Mutating a nanobody against a four helix bundle protein

The target was a four helix bundle protein from the Microgenomates group: MIKNIDLVLDISVNLARVSDWVLSKSQHKQQRMDQFLKETEGFLLNLSTRTVPSRFQPTLRHFQKEFQQLLDEKNETNKNDWAEKALTWANILQHRAKFA

The starting nanobody, numbered sequentially along its chain, was: QVKLQESGGGLVQPGGSLRLSCASSVPISSFFYMGWYRQAPGKQRELVAGIQRSGSTFYADSVKGRFTISRDDAKNTVFLQMNSLTTEDTAVYYCNAETAENLVFDEYWGQGTQVTVSS

Computed backbone of the complex, before any changes:
């Protein structure tokens, strides 16, 4: 069974990478970005079926809402704002993974 | 120092198979991503296949169904099984790995191994 902290750290890494790639014109980076987002959905679903510590629950609930908004907004013309949101959450999750 | 060394390239007839290996000087569990790229003469380097630490894989459309990327953590090695090769697969194949310690991303490359598909 994958530990909660490892799932959170993997989500964080994926968000940081897609933040970097959303501005790229490279076809293979766009395909990798789509794959990473799909993988992150899977990690988040896995994490949502678990019992997590009370210190982490507010972070998880907040991220669940914000990640869905990121997915809905992915094809917006304001890619810089999208990238900033993804990177912000990567940093939040990186920091708070120790509470998971 | 992280070092990646490719092997398994060579000359093969169309329809044949090759298995490429990429040996790492450090545990491959330390990479969040490893992949294979290729570059044919006069062309840009392109991503062929990738594997994330999670086990998730990616394949370029031109190789999907014919190539399989896999990893063996005990051997510190990533493999690329290449089947049903065509002359269009002729290229230098490069192993690539990425680390992400505290969201600081580093990238490593092997020296490459030649794959030639010719009658």
């Amino acid at each position: 069974m994958i530990k909660n902290i490892d799932l959170v750290l993997d989500i964080s890494v994926n968000l940081a990478r897609v933040s970097d790639w959303v501005l790229s014109k490279s076809q293979h980076k766009q395909q990798r970005m789509d794959q990473f987002l799909k993988e992150t959905e899977g990690f988040l679903l896995n994490l949502s079926t678990r019992t997590v510590p009370s210190r982490f629950q507010p972070t998880l609930r907040h991220f669940q809402k914000e990640f869905q908004q990121l997915l809905d907004e992915k094809n917006e013309t304001n890619k810089n704002d999208w990238a900033e949101k993804a990177l912000t959450w990567a940093n939040i999750l990186q920091h708070r993974a120790k509470f998971a | 120092q992280v070092k990646l060394q490719e092997s398994g390239g060579g000359l093969v007839q169309p329809g044949g198979s090759l298995r490429l290996s990429c040996a790492s000087s450090v545990p491959i569990s330390s990479f969040f991503y490893m992949g294979w790229y290729r570059q044919a003469p006069g062309k840009q380097r392109e991503l062929v296949a990738g594997i994330q630490r999670s086990g998730s894989t990616f394949y370029a459309d031109s190789v999907k169904g014919r190539f399989t990327i896999s990893r063996d953590d005990a051997k510190n090695t990533v493999f690329l099984q290449m089947n049903s090769l065509t002359t269009e697969d002729t290229a230098v194949y490069y192993c690539n790995a990425e680390t992400a310690e505290n969201l600081v991303f580093d990238e490593y490359w092997g020296q490459g191994t030649q794959v030639t598909v010719s009658s």

Every structure and binding outcome here was computed, and none was measured.

Round 1. We began with Y33T and F58R, taking the starting nanobody as the reference. In its CDR1 loop, Tyr33 lay against the target's Arg32, and in CDR2, Phe58 lay against the target's Gln31. The calculation strongly disfavored the pair. No reliable binding arrangement emerged. Losing both aromatic rings may have removed needed packing, though neither mutation could be blamed alone.

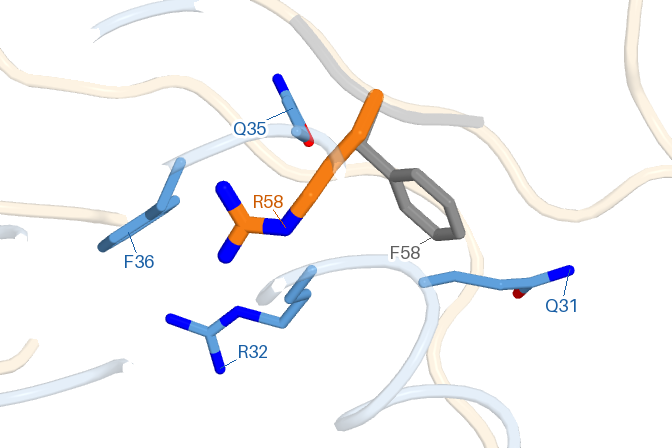
F58R, laid onto the earlier pose near target Gln31, Arg32, Gln35 and Phe36, with the old side chain gray, the new one orange and target residues blue. Each close-up shows one of several predicted models, with close polar atoms joined by dashes; the text goes by what most predictions agree on, which may be fewer bonds.

Round 2. Next came Y33W and L103A. Binder Tyr33 touched the target's Arg32, while Leu103, in CDR3, nestled among the target's Val13, Ala16, Ala90, Asn91 and Gln94. This was a far poorer predicted binder, and the model could not place it with confidence. Alanine may have left the space around position 103 underfilled, but the tryptophan's part remained unknown.

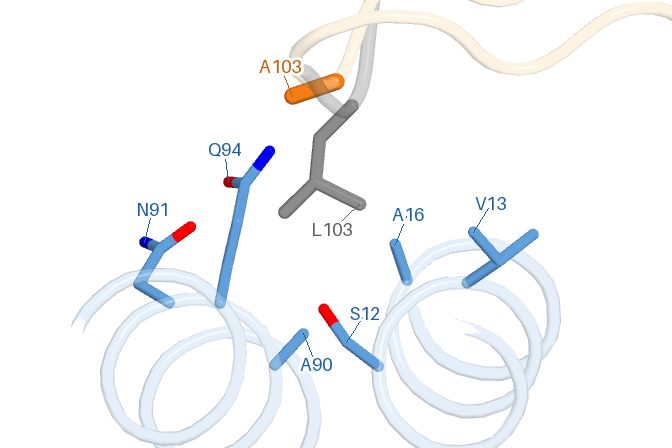
L103A beside target Val13, Ala16, Ala90, Asn91 and Gln94.

Round 3. F32W and F58I changed the binder's Phe32, a CDR1 residue resting on target Val13, Arg17 and Phe36, and its Phe58, beside target Gln31. Predicted stability was essentially unchanged, and the reference stayed. Trp32 now met the target's Asp10 and Val13, Ile58 met its Gln35, and binder Gln52 gained a hydrogen bond to its Glu39. The new contacts apparently made up for the old ones.

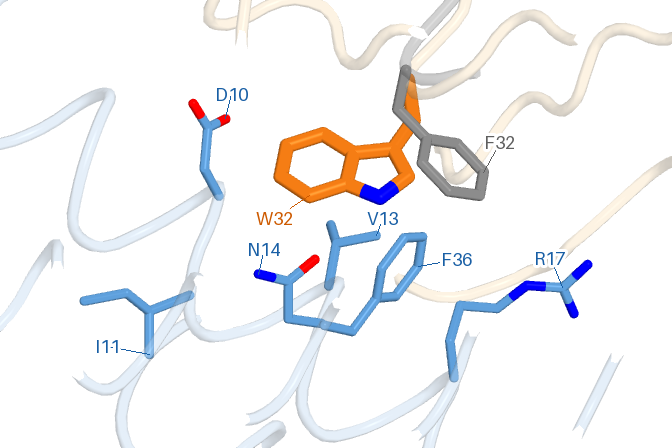
F32W among target Asp10, Val13, Arg17 and Phe36.

Round 4. Q52L was paired with F105D. The binder's Gln52, in CDR2, leaned on target Phe36, and its Phe105, in CDR3, covered target Val13, Ala16 and Arg17. Together the mutations were predicted to destabilize the complex severely. With no trustworthy structure to inspect, one plausible explanation was that a short, charged aspartate could not replace a ring on a largely nonpolar patch.

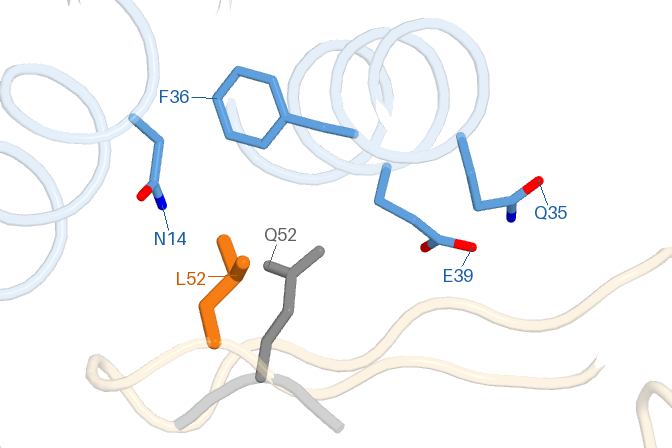
Q52L near target Asn14, Gln35, Phe36 and Glu39.

Round 5. E98I and F105E both fell in CDR3. Binder Glu98 formed salt bridges with the target's Arg17 and Arg32, and Phe105 covered its Val13, Ala16 and Arg17. The variant was heavily disfavored, and its placement was uncertain. Isoleucine could not pair with the arginines, and moving the negative charge to position 105 sacrificed a ring, so either loss could have been responsible.

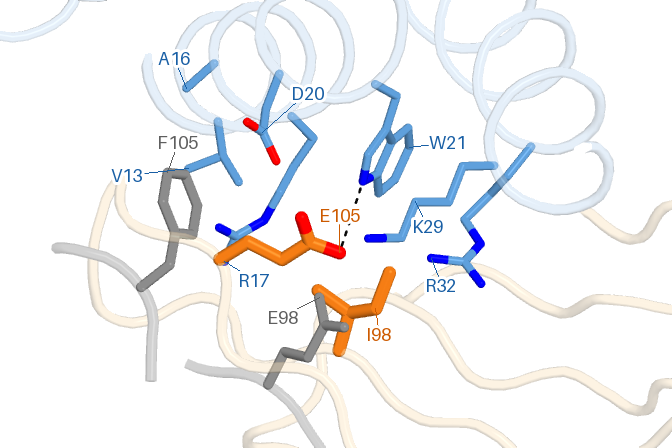
F105E and E98I with target Val13, Ala16, Arg17 and Arg32.

Round 6. In Q52K and N102G, the outgoing residues were the binder's Gln52, against target Phe36, and its CDR3 Asn102, which only grazed target Gln94. The pair was predicted to stabilize the complex and became the reference. Lys52 kept the Phe36 contact, hydrogen bonded to the target's Asn14, and lay along its Glu39, forming a salt bridge. Gly102 made little contact, and binder Leu103 drew away from target Val13. Lysine's reach and positive charge offered a likely explanation, although glycine could have helped the loop settle.

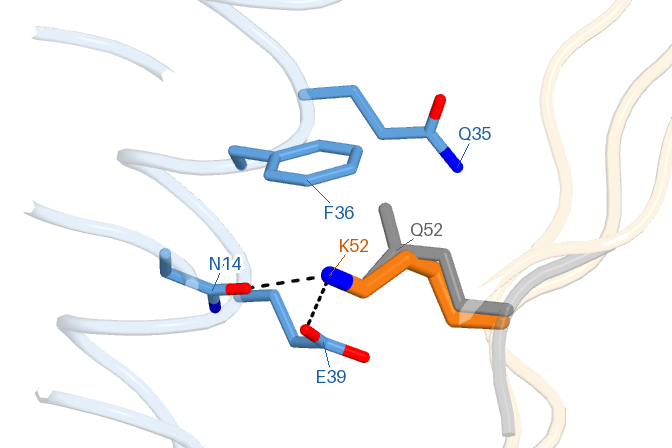
Q52K among target Asn14, Gln35, Phe36 and Glu39.

Round 7. L103H altered the binder leucine that sat against target Ala16, Ala90, Asn91 and Gln94. The result was a poorer predicted binder, and it was set aside. His103 kept those neighbors and added hydrogen bonds to the target's Ser12 and Asn91. Those bonds may not have repaid the cost of taking a polar ring out of water and placing it beside alanines.

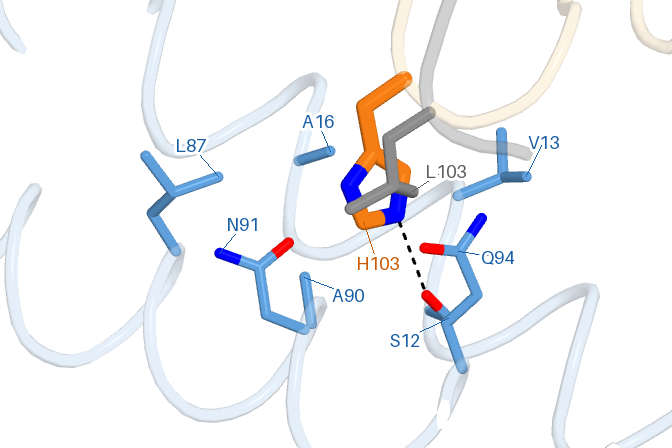
L103H with target Ser12, Ala16, Ala90, Asn91 and Gln94.

Round 8. Y33R and L103Y followed. Binder Tyr33 now touched both Arg32 and Phe36 of the target, and Leu103 still occupied the site around target Ala16 and Ala90. The calculation disfavored this combination by a wide margin and gave no dependable structure. An arginine facing the target's Arg32 could have been repelled, and tyrosine may have fitted the leucine's site badly.

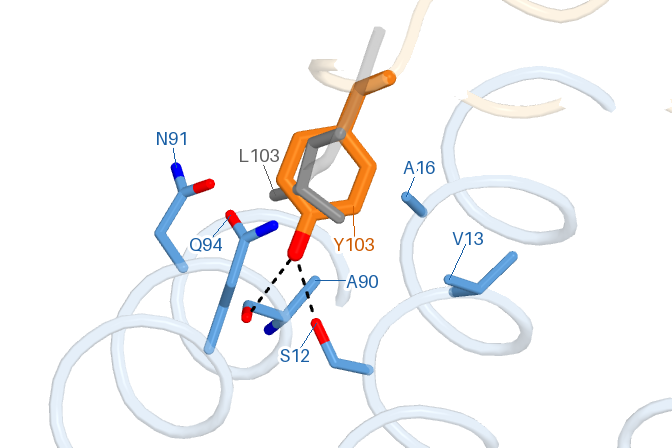
L103Y near target Ala16, Ala90, Asn91 and Gln94.

Round 9. F32Y added a hydroxyl to the binder ring lying on target Val13, Arg17 and Phe36. The calculation favored it, and it was carried into the reference. Tyr32 preserved that packing and gained a hydrogen bond to Arg17. Since nothing else was mutated, the gain belonged to tyrosine, probably because it added a polar contact without giving up the ring's fit.

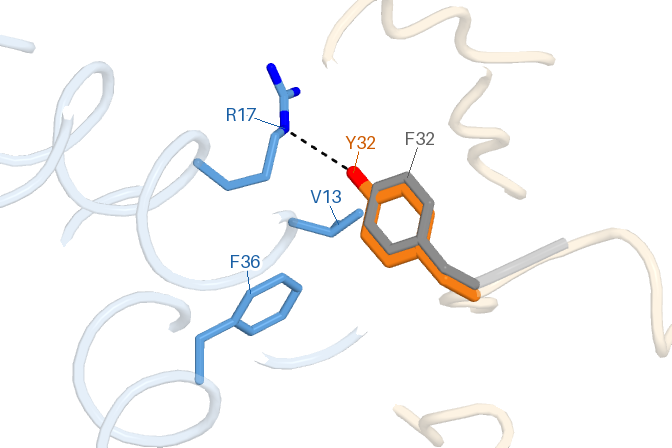
F32Y against target Val13, Arg17 and Phe36.

Round 10. With L103F, we returned to the binder leucine facing target Ala16, Ala90, Asn91 and Gln94. A large destabilization was predicted. Yet Phe103 kept those contacts and also reached the target's Ser12 and Val13. Elsewhere, binder Arg53 lost its salt bridge to target Asp10, while binder Ser56 and Glu107 picked up target Glu39 and Arg17, respectively. The contacts did not explain so large a drop; perhaps a rigid ring suited this site less well than a branched chain.

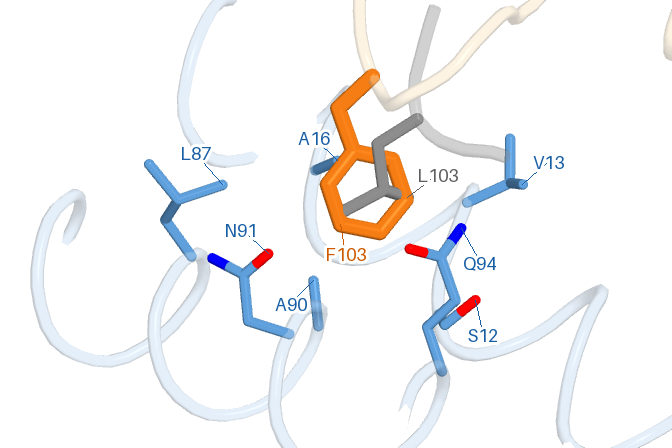
L103F among target Ser12, Val13, Ala16, Ala90, Asn91 and Gln94.

Round 11. K52Y replaced the binder lysine that engaged target Asn14, Phe36 and Glu39. This variant was a much poorer predicted binder. Tyr52 still hydrogen bonded to Asn14 and now touched the target's Phe43, but the salt bridge was gone and the nanobody shifted. Binder Ser54 lost target Glu39 and Phe43, and binder Tyr33 lost target Phe36. Despite some new contacts elsewhere, the result suggested that lysine's charge and slender shape helped hold CDR2 in place.

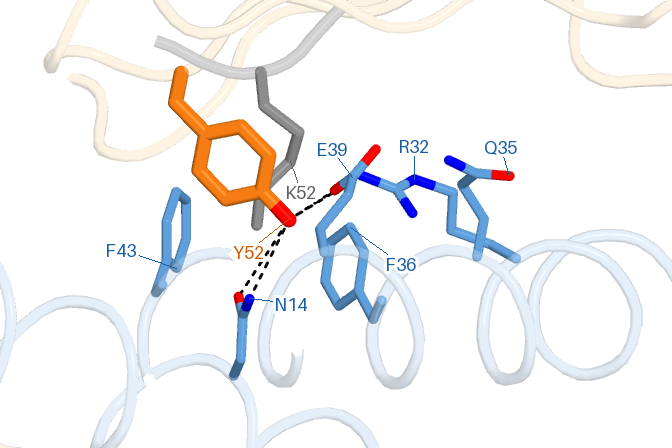
K52Y with target Asn14, Phe36, Glu39 and Phe43.

Round 12. Y33D and F58N acted on binder Tyr33, against target Arg32 and Phe36, and binder Phe58, by then against target Gln35. The two were strongly disfavored by the calculation. Asp33 did form a salt bridge with Arg32 and still touched Phe36, but Asn58 merely brushed the target. Binder Arg53 and Ser54 lost their partners, and binder Lys64 came near the like charge of target Lys38. A new charge pair apparently could not compensate for the missing rings.

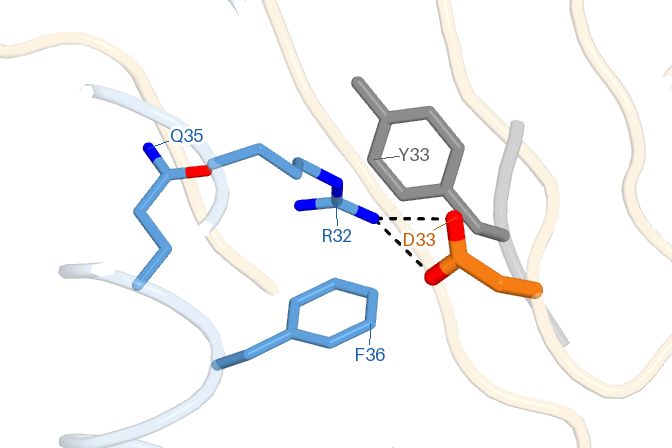
Y33D beside target Arg32, Gln35 and Phe36.

Round 13. We then came to S54H and G102L. The binder's Ser54, in CDR2, hydrogen bonded to target Glu39 and touched target Phe43, while Gly102 skimmed target Val13 and Gln94. The pair was predicted to destabilize the complex. His54 turned to the target's Ile2 and Asp10, leaving binder Ser56 to bond with Glu39, and Leu102 added little contact. Histidine may have been too large for the serine's spot, or leucine may have constrained CDR3.

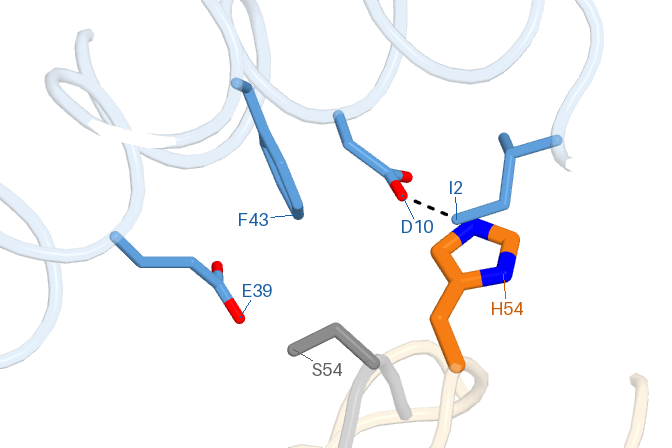
S54H with target Ile2, Asp10, Glu39 and Phe43.

Round 14. Y33W was now combined with T57R. Binder Tyr33 rested on target Arg32 and Phe36, and Thr57, in CDR2, scarcely reached target Gln35. Here we obtained a better predicted binder, which took over as the reference. Trp33 kept the same partners, and Arg57 remained peripheral. Contact with target Gln35 passed from binder Phe58 to Lys52. Tryptophan's broader ring may have covered the arginine and phenylalanine better, though its share of the gain was not isolated. The result also pointed toward L103A as the likelier problem in round 2.

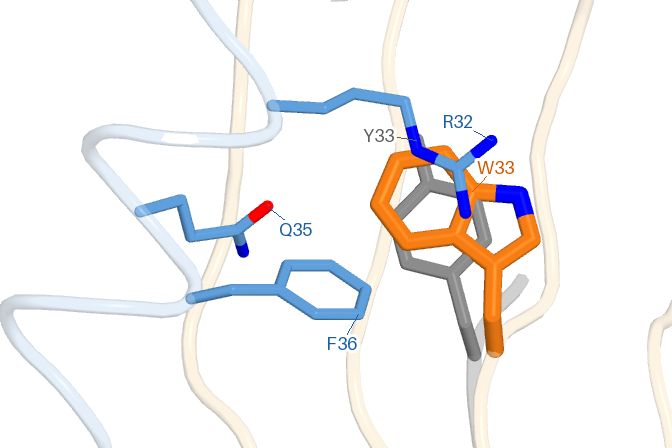
Y33W against target Arg32, Gln35 and Phe36.

Round 15. W33Y and R53S changed binder Trp33, on target Arg32 and Phe36, and binder Arg53, the CDR2 residue salt bridged to target Asp10. The calculation showed no real preference, so the reference was retained. Tyr33 held the same partners, Ser53 made no lasting contact, and the nanobody's framework Tyr37 gained a hydrogen bond to target Arg32. The Asp10 bridge thus seemed dispensable here, and tryptophan's advantage over tyrosine remained uncertain.

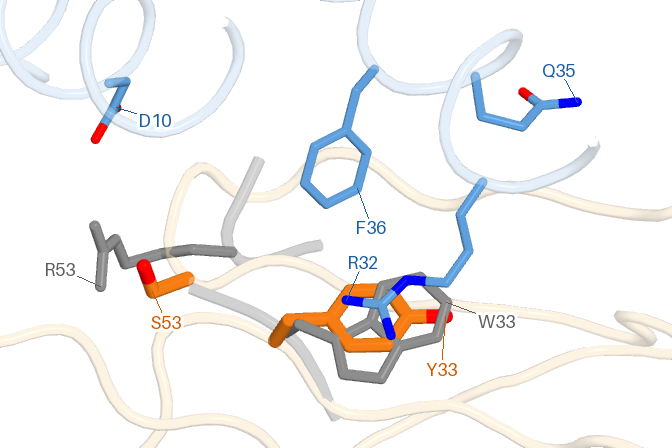
W33Y and R53S near target Asp10, Arg32, Gln35 and Phe36.

Round 16. W33D and F105E exchanged the binder's Trp33, on target Arg32 and Phe36, and its Phe105, on target Val13, Ala16 and Arg17, for acids. The complex was predicted to be greatly destabilized. The nanobody adopted a different orientation, in which Asp33 paired with Arg32 but also approached the negative charge of target Glu39, and Glu105 only grazed target Lys29. The rings probably supplied packing that acids could not, even beside arginines.

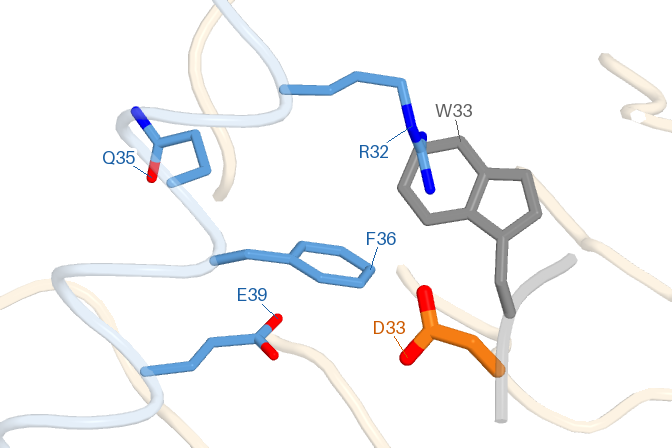
W33D near target Arg32, Gln35, Phe36 and Glu39.

Round 17. G102L and L103T changed neighbors in CDR3. Gly102 lightly touched target Val13 and Gln94, and Leu103 filled the site at target Ala16, Ala90, Asn91 and Gln94. The calculation was firmly against this variant, and no convincing complex emerged. Threonine may have been too short and polar, while losing glycine may have restricted the loop.

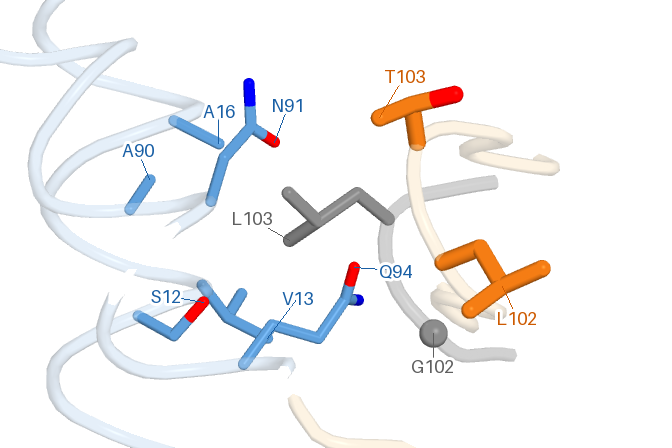
L103T and G102L beside target Val13, Ala16, Ala90, Asn91 and Gln94.

The best design was the reference from round 14, carrying F32Y, Y33W, Q52K, T57R and N102G. It was a far better predicted binder than the start, with a confidently modelled interface: QVKLQESGGGLVQPGGSLRLSCASSVPISSFYWMGWYRQAPGKQRELVAGIKRSGSRFYADSVKGRFTISRDDAKNTVFLQMNSLTTEDTAVYYCNAETAEGLVFDEYWGQGTQVTVSS

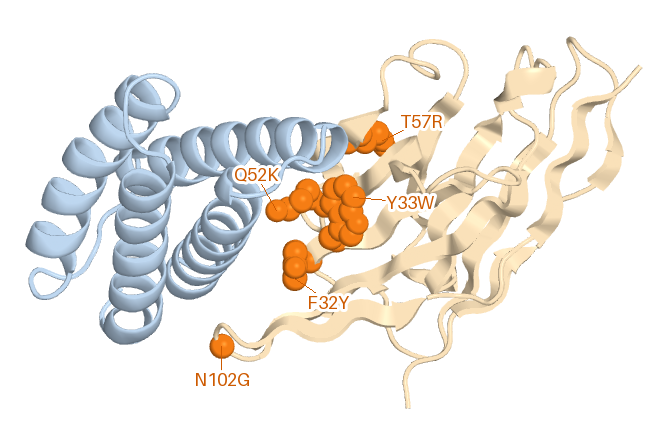
The whole final complex, with the target pale blue, the binder pale orange and side chains that differ from the start shown as orange spheres.

So what did this target want? The predictions favored aromatic residues over its helical surface. These were tyrosine at binder position 32, packing on target Val13 and Phe36 and hydrogen bonding to Arg17; tryptophan or tyrosine at 33, over target Arg32 and Phe36; and phenylalanine at 105, over target Val13, Ala16 and Arg17. At binder position 103, between target Ala16 and Ala90, leucine was preferred to every replacement tried, although only histidine and phenylalanine were tested alone.

Around that packing, the predictions favored lysine at binder position 52, reaching target Asn14 and Glu39. With less certainty, they supported keeping the binder's Ser54 near target Glu39, its Glu98 opposite target Arg32, and a flexible glycine at 102. Binder positions 53 and 58 seemed more tolerant. The changes to avoid, by these calculations, were rings at 52 or 103 and, judging from paired mutations, shorter side chains at 103 or charged ones at 33 and 105. An added hydrogen bond or salt bridge was most promising when the existing packing survived.